# A minibinder against UPF0235 protein A2505_02825

The starting design is a 71-residue minibinder that lays two helices against UPF0235 protein A2505_02825, a bacterial protein.

Target sequence: MTYLREQADGASVRLSIHVQPKASRTRLAGLHGEALKLCLTSPPVDGKANAAVIKFFAKLFKIPRAAVILTSGEASRDKRLILAGISAAQAEAVLRPLLNPKLTPHADHEAY

Starting design: SEEEEDEDMREALEIILRILRRLLRRGGSPAARRTAREYRRIFLRYQRERAPGNPDLVRRLEELFREFERR

Helix 1 of the binder runs from the target's short R65–A67 helix, past I69, to its A8–A11 loop. Helix 2 reaches from that loop across the strands carrying target I82 and I69–T71. All structures and binding effects described here are computed, not measured.

## Step 1: T35->E

Binder T35, in helix 2, rests against target A8. T35->E is expected to improve binding greatly. The glutamate touches target Q7 as well as A8 and hydrogen-bonds to the A8 backbone, so its longer reach probably anchors the helix to this loop. The replacement is kept.

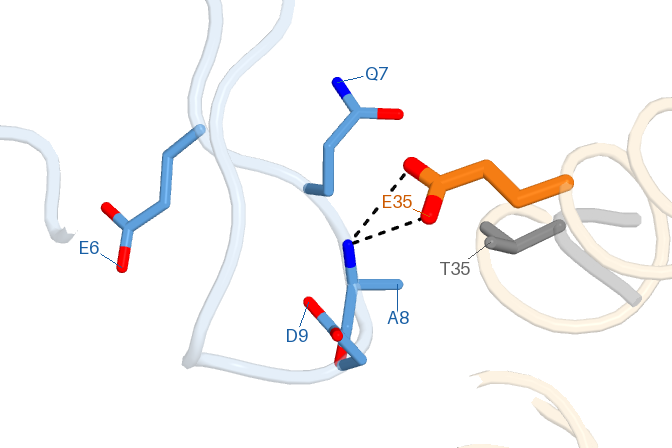
T35->E beside target E6, Q7, A8 and D9, with the old side chain in gray, the new one in orange and target residues in blue. Dashes in these pictures mark polar contacts in a single prediction; only those that persist from model to model count as bonds in the text.

## Step 2: Y46->E

Binder Y46, in helix 2, hydrogen-bonds to the backbone of target L70. If Y46->E is made, the binder is predicted to bind much worse than the best design so far. E46 makes no lasting contact with the target. A shorter, charged side chain is probably a poor substitute for an aromatic ring beside this largely nonpolar strand. Y46 stays.

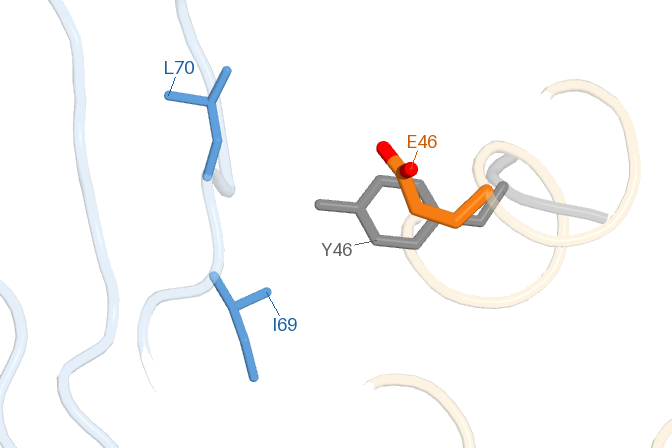
Y46->E with target I69 and L70.

## Step 3: D8->L

Binder D8, in helix 1, lies against target R65 and forms a salt bridge with it. D8->L makes predicted binding about the same. Leucine still touches R65, but the salt bridge goes, as does binder E11's contact with target A66. The charge pair appears dispensable, though D8 is retained.

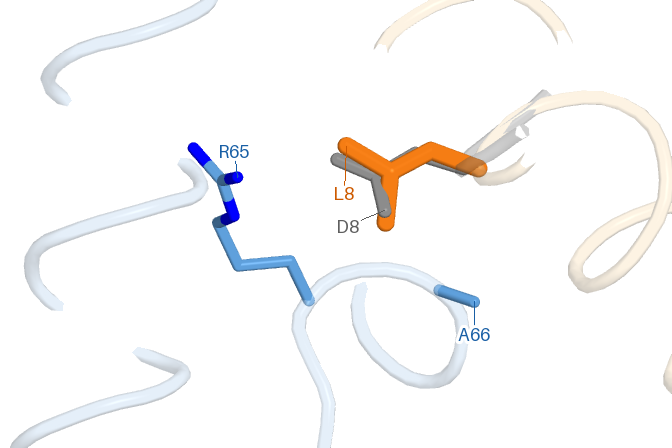
D8->L with target R65 and A66.

## Step 4: E11->Q

Binder E11, in helix 1, touches target A66. Following E11->Q, the target is expected to be bound about as well as by the best design so far. Glutamine only grazes A66, suggesting that neither this contact nor the charge contributes much. The design keeps E11.

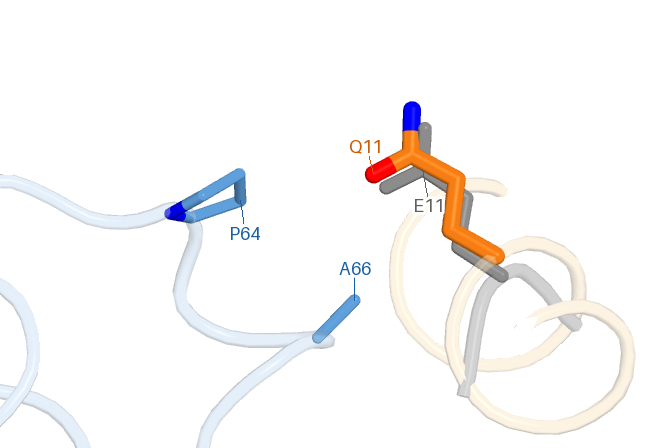
E11->Q with target P64 and A66.

## Step 5: Y39->V

Binder Y39, in helix 2, sits against target I82. Following Y39->V, the binder is predicted to bind far more weakly. The complex cannot be modelled with confidence, so the new contacts are unknown. Valine is probably too short to cover the hydrophobic surface that the ring reaches. Y39 stays.

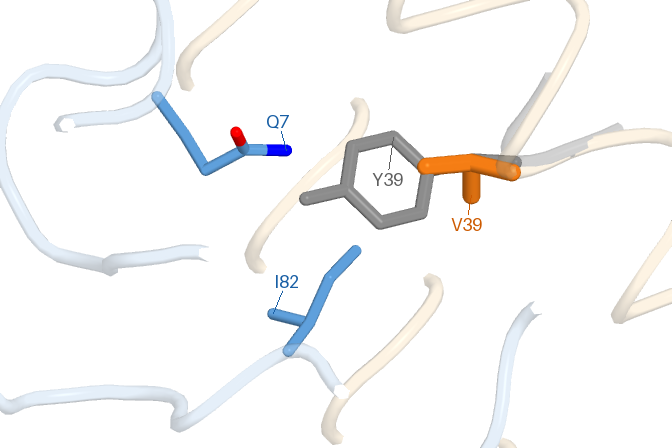
Y39->V with target Q7 and I82.

## Step 6: D8->I

Binder D8 pairs with and touches target R65. D8->I is expected to leave binding roughly as is. Isoleucine contacts target R65 and A66 without a salt bridge. As with leucine, nonpolar contact seems an adequate substitute but no advantage, and the replacement is not kept.

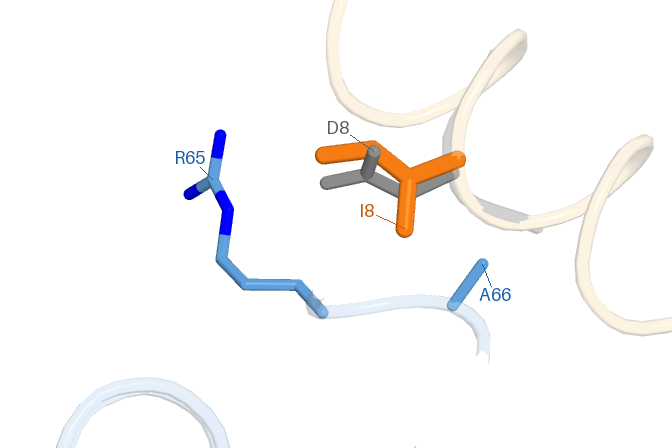
D8->I with target R65 and A66.

## Step 7: L23->E

Binder L23, in helix 1, lies against target A8 and D9. If L23->E is made, predicted binding is much worse. No reliable bound arrangement emerges. A likely cause is that glutamate removes nonpolar contact while bringing a negative charge close to target D9. L23 stays.

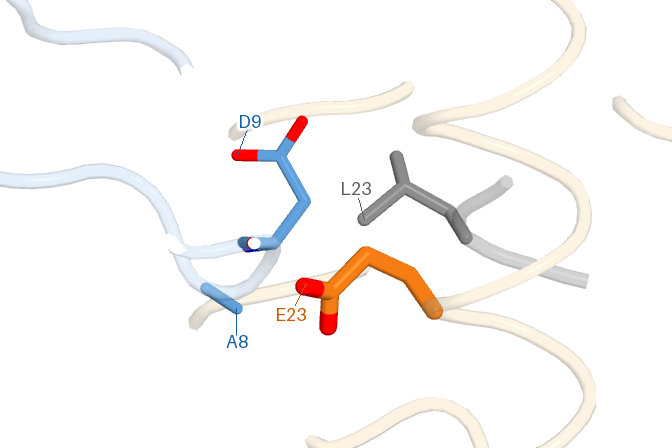
L23->E with target A8 and D9.

## Step 8: E35->T and R45->E

In helix 2, binder E35 touches target Q7 and A8 and hydrogen-bonds to the A8 backbone. Binder R45 hydrogen-bonds to the backbone of target L70 and forms a salt bridge with target E74. Together, E35->T and R45->E make predicted binding much weaker.

T35 touches only A8, E45 has no stable target contact, and binder E49 now lies near the like-charged target E74. Undoing step 1 could explain much of the drop, so the cost of losing the arginine cannot be separated out. Neither replacement is kept.

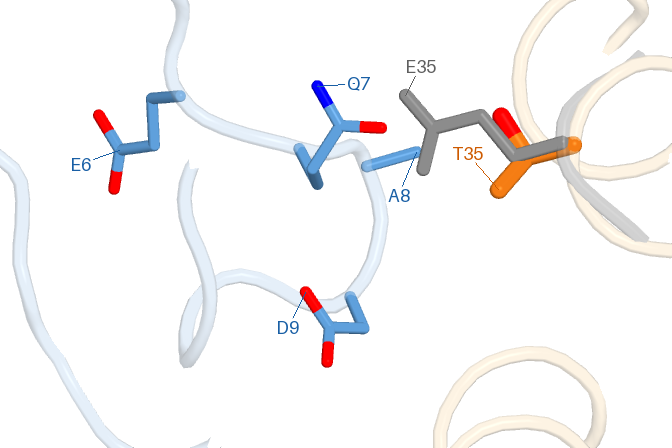
E35->T with target E6, Q7, A8 and D9.

## Step 9: N54->D

Binder N54 sits in a loop and has no persistent contact with the target. Following N54->D, the target is predicted to be bound better than by the best design so far.

D54 also stays clear of the target. Elsewhere, binder I42 gains contact with target I69, while binder E11 loses target A66 and binder Y46 loses its hydrogen bond to target L70. These shifts do not clearly explain the gain, but they suggest that the Y46 hydrogen bond is not essential. D54 is carried forward.

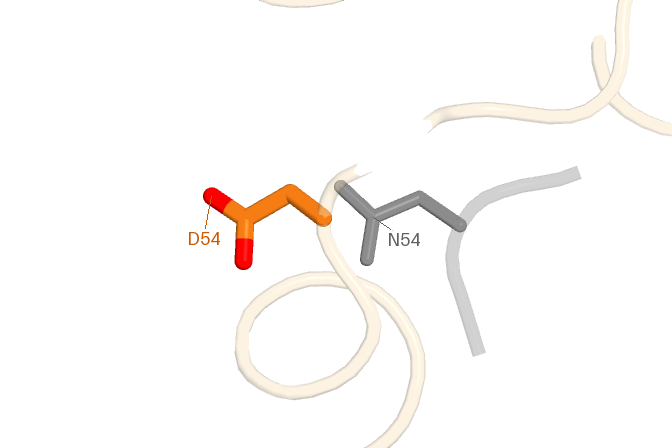
N54->D, with the old binder laid onto the new pose and no target residue close enough to draw.

## Step 10: A32->L

Binder A32, in helix 2, only brushes target A8. Following A32->L, the binder is expected to bind more weakly. Leucine makes fuller contact with A8, so the contacts alone do not account for the loss. Its bulk may disturb how the helix sits against the loop. A32 stays.

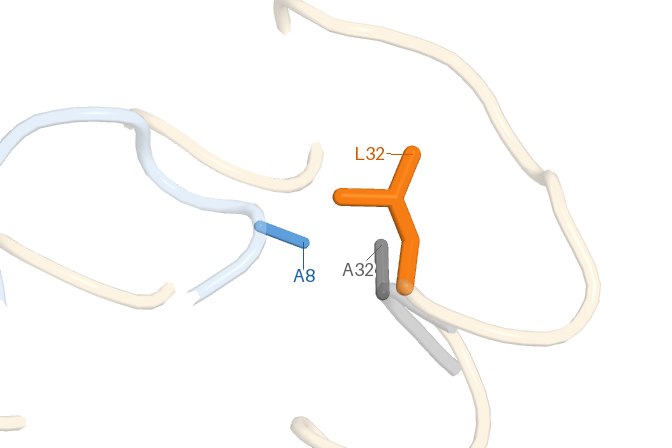
A32->L with target A8.

## Step 11: A31->S

Binder A31, in helix 2, makes only slight contact with target A8. A31->S is expected to leave binding essentially unchanged. Serine's contact is just as slight, and either small side chain seems to suit this edge of the interface. The design keeps A31.

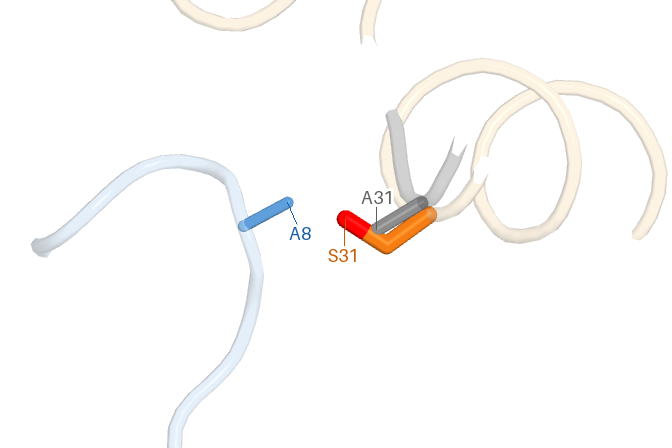
A31->S with target A8.

## Step 12: I15->F and R22->M

In helix 1, binder I15 lies against target A66 and A67, while binder R22 touches target A11 and forms a salt bridge with target D9. If I15->F and R22->M are made, the binder is predicted to bind worse.

F15 keeps both contacts and adds target A84. M22 touches D9 and A11 but cannot form the salt bridge. The lost charge pair, crowding by the ring, or both could be responsible. Neither replacement is kept.

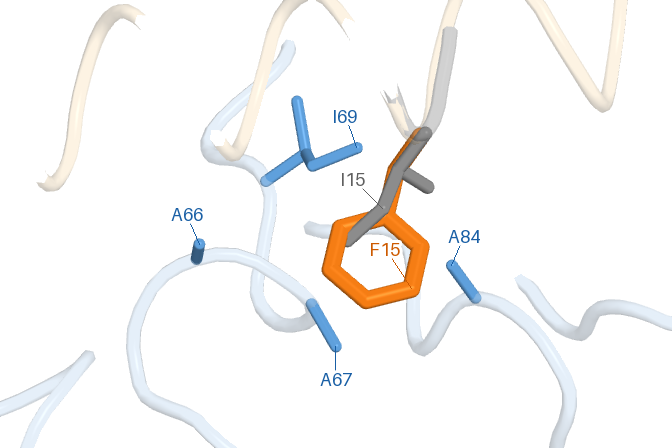
I15->F with target A66, A67, I69 and A84.

## Step 13: I42->M

Binder I42, in helix 2, rests on target I69 and T71. I42->M makes little difference to predicted binding. Methionine only skims target I69, L70 and T71, but binder I15 gains contact with I69 and binder Y39 with T71. These neighbors may make up for the looser fit. I42 remains for this step.

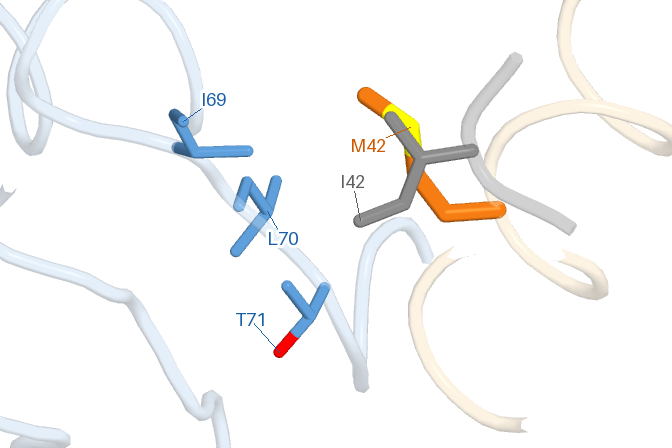
I42->M with target I69, L70 and T71.

## Step 14: D8->E

Binder D8 forms a salt bridge with target R65. Following D8->E, the target is expected to be bound about as well as before. Glutamate keeps the bridge and also lies against R65. Like the two nonpolar replacements, it points to a tolerant position, and D8 stays.

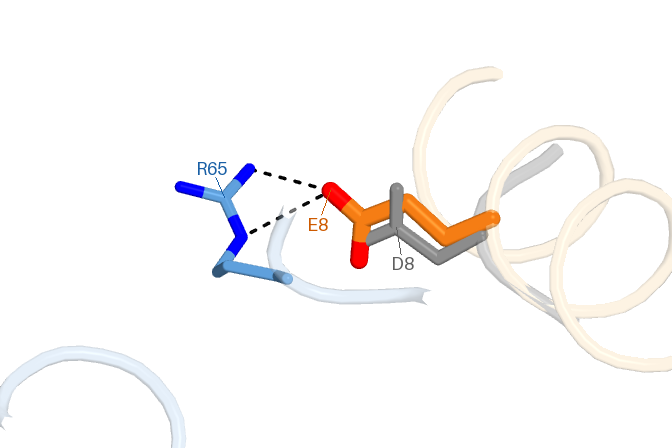
D8->E with target R65.

## Step 15: A12->Q and I42->V

Binder A12, in helix 1, touches target A66, and binder I42 contacts target I69 and T71. Following A12->Q and I42->V, the binder is predicted to bind more strongly.

Q12 hydrogen-bonds to the backbone of target A66 and V68 and lies against A66 and I69. V42 keeps both of isoleucine's contacts. Binder E11 also regains target A66, and binder Y39 reaches target I69. The glutamine amide is a good match for exposed backbone and a plausible source of the gain, but neither replacement is tested alone. Both are kept.

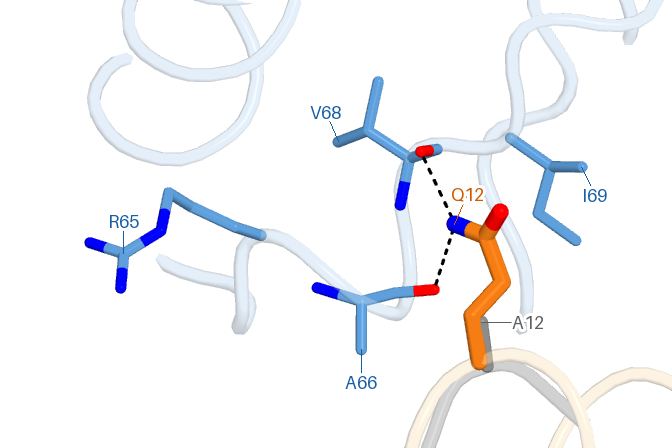
A12->Q with target R65, A66, V68 and I69.

## Step 16: L23->M

Binder L23 contacts target A8 and D9. L23->M is expected to leave binding about as is. Methionine keeps both contacts, although binder Y39 loses target I69. Set beside the glutamate result, this suggests that the position suits an uncharged, hydrophobic side chain. L23 is retained.

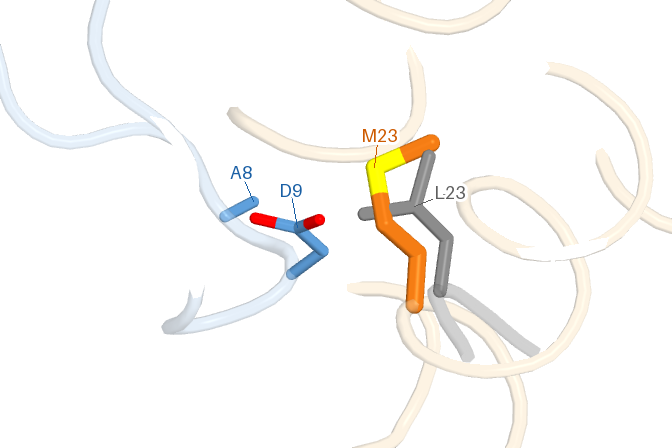
L23->M with target A8 and D9.

## The best design

The best design comes from step 15 and carries A12->Q, T35->E, I42->V and N54->D. It is predicted to bind far better than the starting design, and its interface is modelled with confidence.

Final design: SEEEEDEDMREQLEIILRILRRLLRRGGSPAARREAREYRRVFLRYQRERAPGDPDLVRRLEELFREFERR

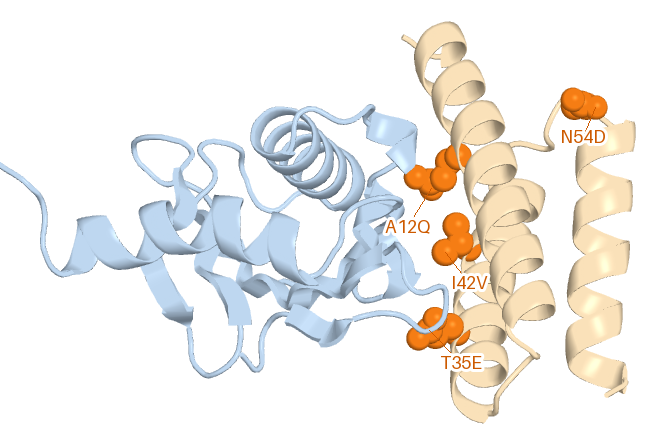
The whole final complex, with the target in pale blue, the binder in pale orange and side chains that differ from the start as orange spheres.

## What the target wants

At the target's Q7–A11 loop, the predictions favor glutamate at binder position 35 to reach the A8 backbone, and leucine or methionine at 23. Binder positions 31 and 32 are best left small. Over target I69, T71 and I82, they favor a large ring at binder 39 and a medium-sized hydrophobic residue at 42, with tyrosine retained at 46.

Glutamine at binder 12, bonding to the target's A66 and V68 backbone, is favored in combination with V42. Binder I15, R22 and R45 are worth keeping, the arginines pairing with target D9 and E74, though each is replaced only alongside another change. Binder positions 8 and 11 appear tolerant, and aspartate at 54 helps for no evident reason.

The predictions argue against glutamate at binder 23 or 46, valine at 39 and leucine at 32.